# Side-chain swaps in a minibinder against sporulation initiation phosphotransferase F

Target, sporulation initiation phosphotransferase F from Bacilli: MKGKVLIVDDQFGIRILLNEVLQKEGYDTYQAANGVHALEIVTKYSPDLVLLDMKIPGMDGIEILKRMKVIDPDIRVIIMTAYGELDMIQEAKELGALTHFAKPFDIDDIRAAVKKYIPISTN

Starting binder: QSEEEMERSLEEAVKQLSPEELKSLMQVLLKEVEKRAKEQGPDFLAKFERIAEEYKNDPAKFYAASQVLFINQ

Computed backbone of the complex, before any changes:
């Protein structure tokens, strides 16, 4: 089993595109359009990796990241940001985010990052 | 994030999809269009069909324009 990836983005088109890409790479995928739903999915399904858009309207992305780490301290998070969000990127990395992507993003870089950071069972 | 930033992100991402990924994405898009046409009526479908004709040879722009239509409902 290749792993479980949660995609958190309020924009339907971006969320579906990433979902189709990651499903074709062989991952089990979950989607959330907002932070509340994202936290519910983390609690219920324990995804191995989260792609978290920090620019969802009405959502404090840093707070959602903190709450994910409280629910599952081992959860891995990659953030997605707008260009020029340097302070948010630094704060997210201090909270344990593995890396970041600015939009527009390179799909090959996303494929590589998910493969690199998703945990692999050694058993 | 502005609508233009979303369009740019979507266009760049779609250009990078494999044929199989693109086919799968278009199937999901068409299911969503069907759902929205039932909810919003024939004017929505007409707008979508105009986008499909305008960008019939440019999948990246077709997908991005479709998402702009979804947002502006």
């Amino acid at each position: 089993m290749k792993g479980k990836v949660l995609i958190v983005d309020d924009q339907f088109g971006i969320r579906i595109l990433l979902n189709e890409v990651l499903q074709k790479e062989g991952y089990d995928t979950y989607q959330a359009a907002n932070g509340v739903h994202a936290l519910e999915i983390v609690t219920k399904y324990s995804p191995d990796l989260v792609l978290l858009d920090m620019k969802i309207p009405g959502m404090d992305g840093i707070e959602i990241l903190k709450r994910m780490k409280v629910i599952d301290p081992d959860i891995r998070v990659i953030i997605m940001t707008a260009y020029g969000e340097l302070d948010m990127i630094q704060e997210a990395k201090e909270l344990g985010a593995l890396t970041h992507f600015a939009k527009p993003f390179d799909i090959d870089d996303i494929r590589a990052a998910v493969k690199k950071y998703i945990p692999i069972s050694t058993n | 994030q502005s609508e233009e930033e979303m369009e740019r992100s979507l266009e760049e991402a779609v250009k990078q999809l494999s044929p199989e990924e693109l086919k799968s994405l278009m199937q999901v898009l068409l299911k969503e269009v069907e759902k929205r046409a039932k909810e919003q009526g024939p004017d929505f479908l007409a707008k979508f069909e105009r986008i499909a004709e305008e960008y019939k040879n440019d999948p990246a722009k077709f997908y991005a324009a479709s998402q702009v239509l979804f947002i502006n409902q």

All structures and binding outcomes here were computed, and none has been measured.

## Step 1: Glu20 to Gln, Phe70 to Tyr

Binder Glu20 grazed target Lys24, and Phe70 packed against target Phe12. The binder bearing both swaps was predicted to fall far below the reference, initially the starting design. No reliable pose emerged. The added hydroxyl may have suited the aromatic contact poorly.

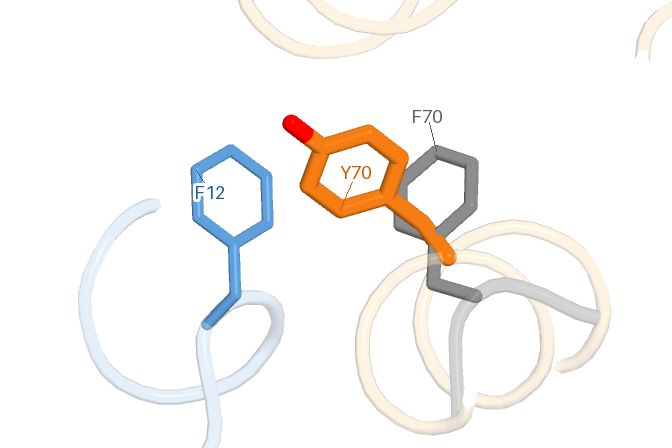
Phe70 to Tyr overlaid on the earlier pose by target Phe12, with the old side chain gray, the new orange and the target blue. Here and below, any dashes link polar atoms that lie close in one sampled model; some don't hold up in repeat predictions, and the text doesn't count them.

## Step 2: Ala13 to Met, Tyr63 to Phe

Binder Ala13 touched target Leu17 and Ile107, while Tyr63 lay against target Gly13 and hydrogen-bonded to its backbone. The pair was flagged for a predicted affinity gain and became the reference.

Met13 kept alanine's partners and also reached target Ile14, Pro104 and Phe105. Phe63 gave up the hydrogen bond but touched target Gly13 and Ile16, and binder Gln16 left target Asp106. Broader nonpolar packing probably helped, though neither swap was tested alone.

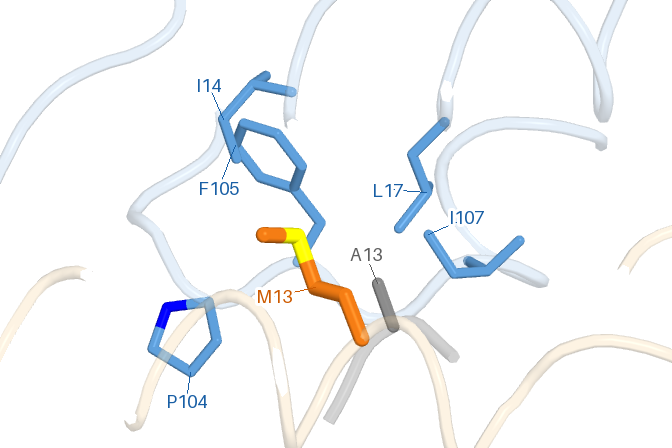
Ala13 to Met among target Ile14, Leu17, Pro104, Phe105 and Ile107.

## Step 3: Glu20 to Arg, Glu32 to Ser

Binder Glu20 now formed a salt bridge with target Lys24, and Glu32 rested on target Phe12. Introduced together, the swaps severely compromised modelled affinity. The pose changed, and neither new residue held a steady contact. Arginine may have repelled the lysine, and serine was perhaps too short to reach Phe12.

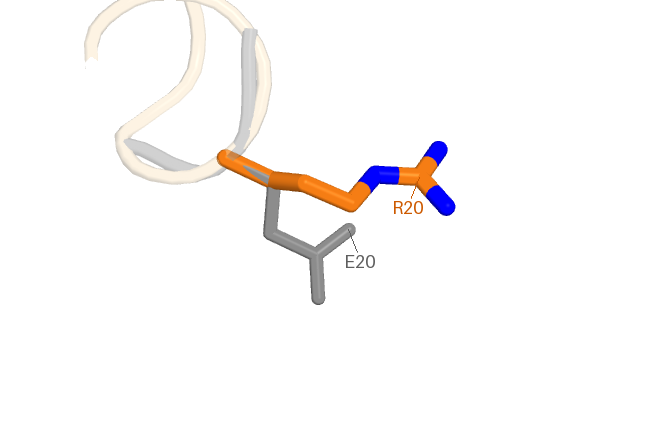
Glu20 to Arg, with the old binder overlaid on the new pose and no target residue near enough to draw.

## Step 4: Ser24 to Thr, Phe63 to Trp, Phe70 to Tyr

Binder Ser24 hydrogen-bonded to target Glu20, Phe63 covered target Gly13 and Ile16, and Phe70 met target Phe12. The variant's computed affinity seemed far lower than the reference's. Its placement was uncertain; tryptophan may have crowded the target helix.

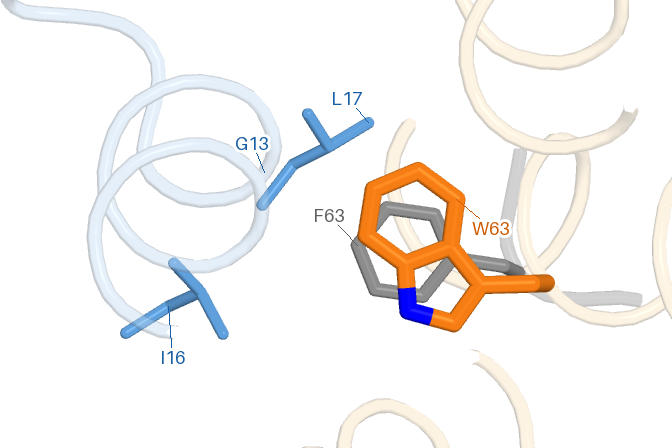
Phe63 to Trp near target Gly13, Ile16 and Leu17.

## Step 5: Ser9 to Asn, Glu12 to Arg, Leu25 to Lys

Binder Ser9 and Glu12 touched target Pro104, while Leu25 sat against target Ile16, Leu17 and Glu20. Introducing these swaps sharply decreased predicted affinity. No dependable pose remained, plausibly because lysine brought charge into a largely nonpolar contact.

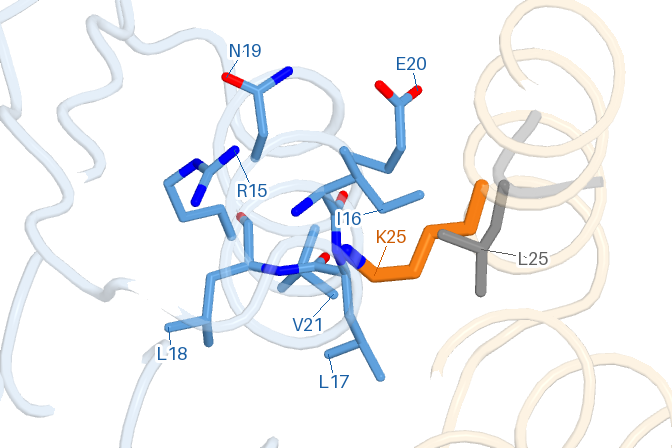
Leu25 to Lys overlaid on the earlier pose near target Ile16, Leu17 and Glu20.

## Step 6: Glu21 to Gln, Val28 to Leu

Binder Glu21 packed against target Val21 and Lys24 and formed a salt bridge with Arg111, despite the like charge of nearby Glu25. Binder Val28 touched target Ile16 and Glu20. The binder bearing these swaps greatly underperformed the reference in prediction.

Gln21 touched target Glu20 and Lys24, without the bridge, and Leu28 kept only Ile16. Binder Met13 lost target Ile14 and Pro104, and the two chains' Leu17 residues parted, suggesting wider loosening.

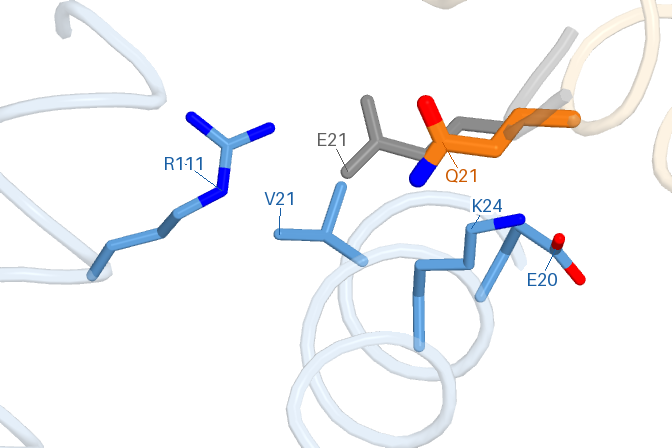
Glu21 to Gln near target Glu20, Val21, Lys24 and Arg111.

## Step 7: Val14 to Gln, Glu21 to Leu, Leu25 to Lys

Binder Val14 brushed target Leu17, Glu21 paired with target Arg111, and Leu25 covered target Ile16 and Leu17. The set was flagged for a large predicted affinity loss. No convincing pose was found, perhaps because it both removed a salt bridge and put charge against nonpolar residues.

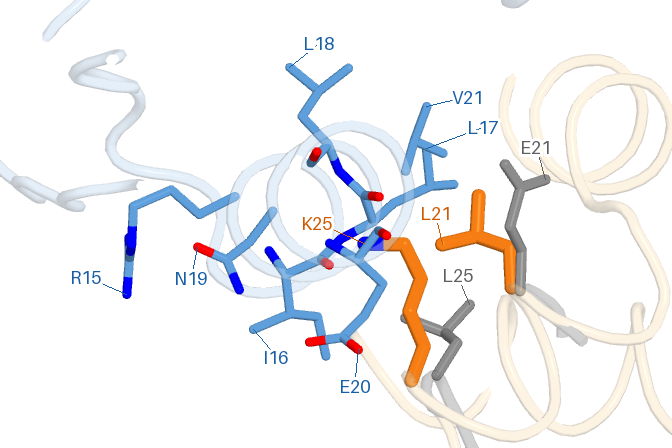
Glu21 to Leu and Leu25 to Lys overlaid on the earlier pose along target Arg15 through Val21.

## Step 8: Gln16 to Trp, Glu20 to Tyr

Binder Gln16 hydrogen-bonded to the backbone of target Phe105 and Ile107, and Glu20 paired with target Lys24. Once introduced, the aromatics left expected affinity badly compromised. The pose was unresolved. Tryptophan probably could not reproduce the amide's hydrogen bonds to that loop region.

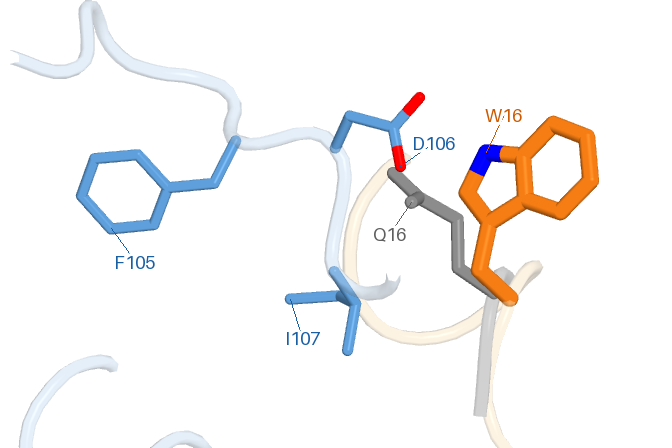
Gln16 to Trp overlaid on the earlier pose by target Phe105, Asp106 and Ile107.

## Step 9: Glu21 to Asp, Ser24 to Asp

Binder Glu21 reached target Arg111, and Ser24 bonded to target Glu20. Predicted affinity appeared lower than the reference's. Both aspartates formed salt bridges with target Lys24, but the original links vanished, as did contacts from binder Met13 to target Ile107 and between the Leu17 residues. Aspartate was probably too short for Arg111.

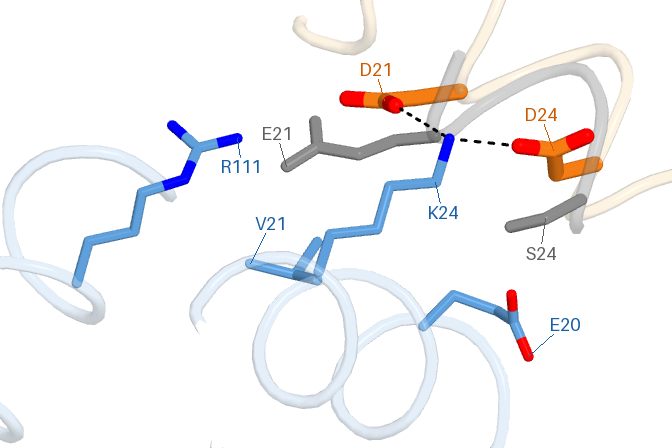
Glu21 to Asp and Ser24 to Asp near target Glu20, Val21, Lys24 and Arg111.

## Step 10: Ser18 to Ala, Leu25 to Gln, Glu32 to Phe

Binder Ser18, in a loop, had no lasting target contact; Leu25 covered target Ile16 and Leu17, and Glu32 met target Phe12. Introducing the swaps greatly reduced computed affinity. No pose was trustworthy, hinting that even a neutral polar residue suited position 25 poorly.

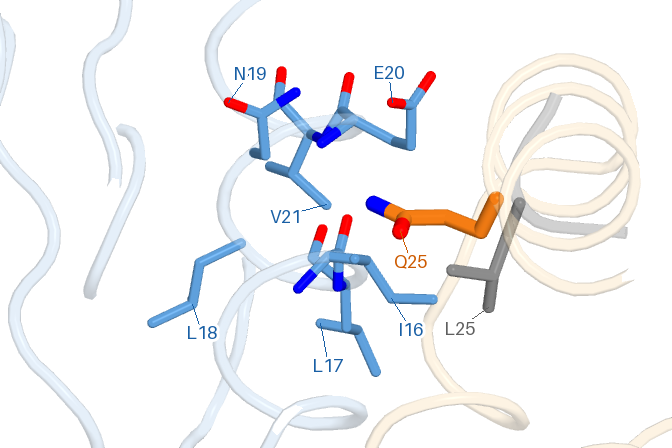
Leu25 to Gln overlaid on the earlier pose along target Ile16 through Val21.

## Step 11: Ser18 to Val, Val28 to Glu, Phe63 to His

Binder Ser18 made no regular target contact, Val28 touched target Ile16 and Glu20, and Phe63 lay over target Gly13 and Ile16. The binder bearing all three was predicted to trail the reference badly. It had no clear placement. Both replacements beside Ile16 added polarity, and Glu28 may have repelled target Glu20.

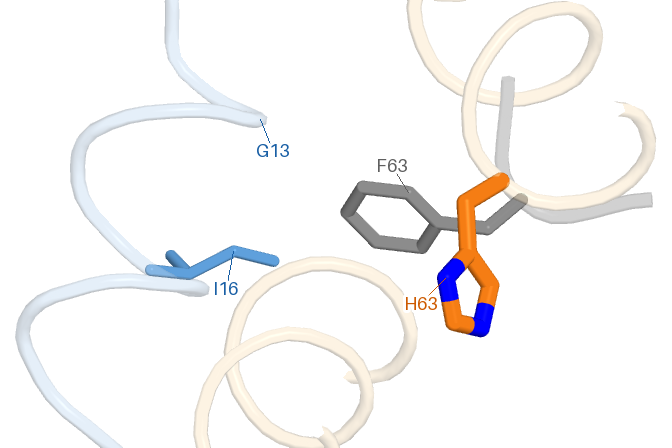
Phe63 to His overlaid on the earlier pose by target Gly13 and Ile16.

## Step 12: Gln16 to Glu, Glu20 to Tyr

Binder Gln16 bonded to the backbone of target Phe105 and Ile107, and Glu20 to target Lys24. The flag here was a steep predicted affinity loss. The binder shifted pose, leaving both new residues without stable contacts. Glutamate's lack of a side-chain hydrogen-bond donor may have mattered, but Tyr20, shared with step 8, could also explain it.

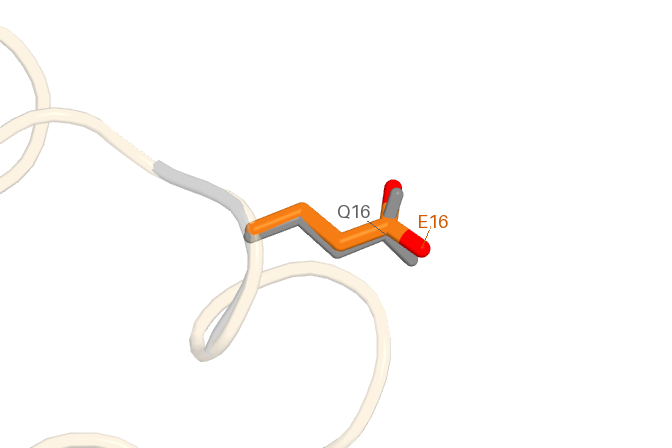
Gln16 to Glu, with the old binder overlaid on the new pose and no target residue in drawing range.

## Step 13: Ser24 to Lys, Val28 to Phe, Phe63 to Leu

Binder Ser24 and Val28 met target Glu20, while Val28 and Phe63 shared target Ile16. Introduced as a set, the swaps gave much poorer modelled affinity. No credible pose resulted; larger side chains at 24 and 28 may have held the helices apart.

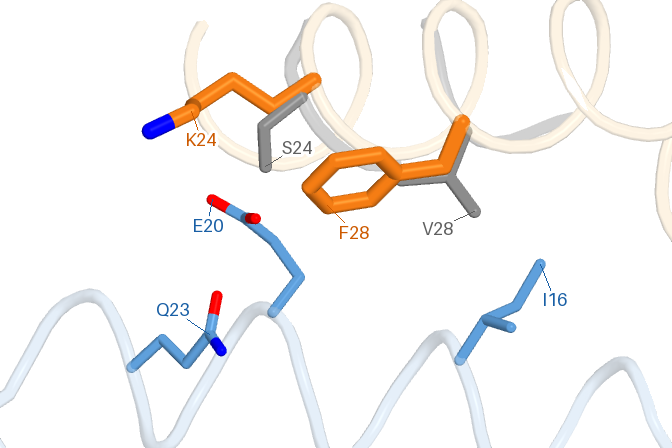
Val28 to Phe and Ser24 to Lys near target Ile16, Glu20 and Gln23.

## Step 14: Val28 to Met, Ala37 to Ser

Binder Val28 spanned target Ile16 and Glu20, while Ala37 had no steady partner. Affinity seemed lower than the reference's in the prediction. Met28 retained only Glu20, against which binder Ser24 now also packed. Ser37 stayed out of contact, so losing Ile16 was the likelier cause.

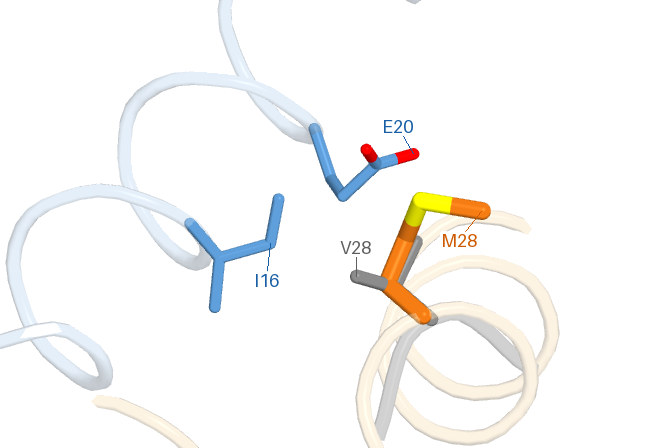
Val28 to Met beside target Ile16 and Glu20.

## Step 15: Leu10 to Phe, Glu12 to Val, Glu20 to Asp

Binder Leu10 packed against target Gly13 and Ile14, Glu12 touched target Pro104, and Glu20 paired with target Lys24. Introducing these swaps increased predicted affinity, and the variant became the reference.

Phe10 and Val12 kept their predecessors' partners, Asp20 only grazed Lys24, and binder Ser24 packed against target Glu20. Binder Met6, Met13 and Leu17 lost their packing with target Gln11, Ile107 and Leu17, respectively. The contacts did not explain the gain, though a ring over glycine and valine against proline may have fitted more snugly.

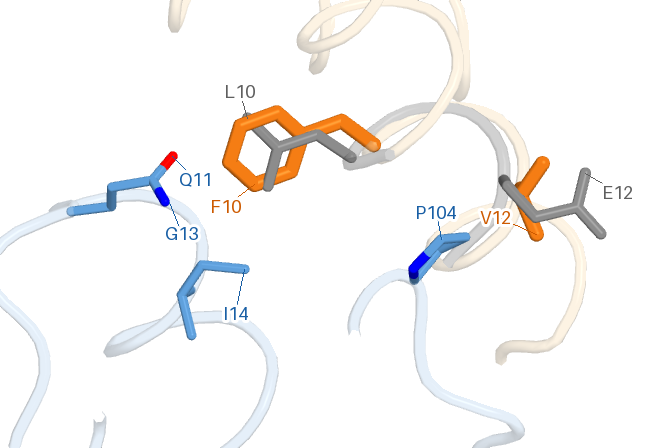
Leu10 to Phe and Glu12 to Val near target Gln11, Gly13, Ile14 and Pro104.

## Step 16: Phe10 to Tyr, Val14 to Trp, Glu21 to Trp

Binder Phe10 covered target Gly13 and Ile14, Val14 skimmed target Leu17, and Glu21 bridged to target Arg111. The binder bearing these swaps was computed to fare far worse than the reference. Its pose was indeterminate, possibly through added bulk and the missing bridge.

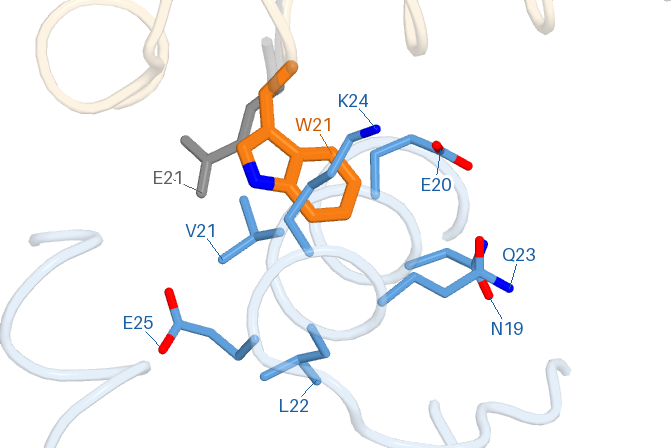
Glu21 to Trp overlaid on the earlier pose along target Asn19 through Glu25.

## Step 17: Leu17 to Val, Leu25 to Glu

Binder Leu17 lightly touched target Leu17 and Val21, while Leu25 met target Ile16, Leu17 and Glu20. The pair was flagged for a major predicted affinity loss. No reliable pose formed. Glutamate likely clashed with both the nonpolar surface and the charge of target Glu20.

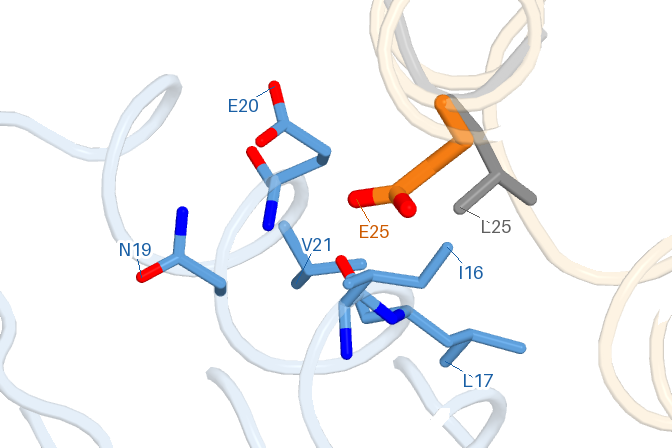
Leu25 to Glu overlaid on the earlier pose near target Ile16, Leu17 and Glu20.

## Step 18: Glu21 to Met, Ser24 to Glu, Leu29 to Ala

Binder Glu21 paired with target Arg111, Ser24 bonded to target Glu20, and Leu29 brushed target Ile16. Introduced together, the swaps heavily compromised expected affinity.

Met21 packed against target Glu20, Val21 and Lys24; Glu24 only grazed Lys24, and Ala29 still brushed Ile16. Binder Gln67 lost its backbone hydrogen bond to target Gly13. New contacts with target Gln11, Asp106 and Ile107 apparently could not offset the lost polar links.

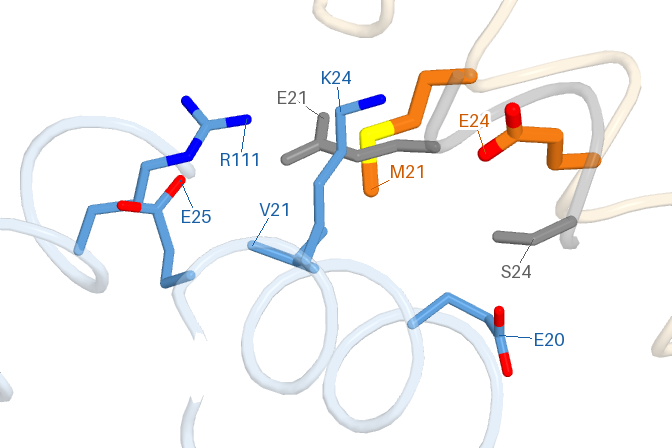
Glu21 to Met and Ser24 to Glu near target Glu20, Val21, Lys24, Glu25 and Arg111.

## The final design

The best design carried the swaps from steps 2 and 15, and was predicted to bind far better than the start, with a confidently modelled interface.

Final binder: QSEEEMERSFEVMVKQLSPDELKSLMQVLLKEVEKRAKEQGPDFLAKFERIAEEYKNDPAKFFAASQVLFINQ

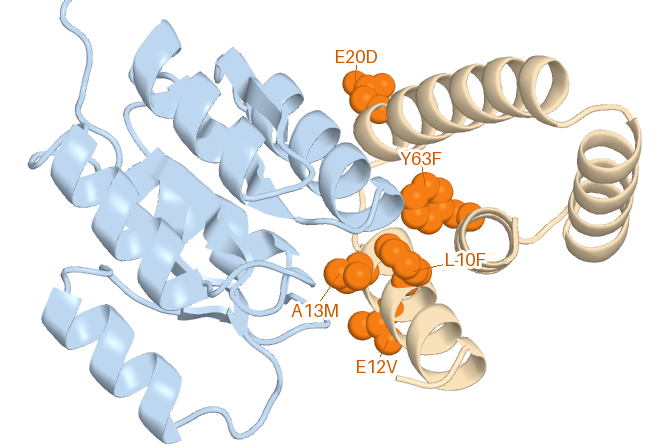
The final complex, with the target pale blue, the binder pale orange and changed side chains as orange spheres.

## What the predictions favor

The predictions favored nonpolar cover for the target helix around Gly13, Ile14, Ile16 and Leu17, supplied by binder Phe10, Leu25, compact Val28 and Phe63. Binder Val12 met target Pro104, long, flexible Met13 reached target Ile14, Pro104 and Phe105, and Phe70 and Glu32 rested on target Phe12.

The favored polar links were binder Gln16 to the backbone of target Phe105 and Ile107, Gln67 to that of target Gly13, small Ser24 to target Glu20, and Glu21 to target Arg111. Binder position 20 tolerated aspartate without a salt bridge.

Designs were predicted to suffer when they replaced binder Gln16, Glu21, Ser24 or Val28, put polar residues at 25, or carried tyrosine at 70. Since every swap came with others, these preferences remain inferences.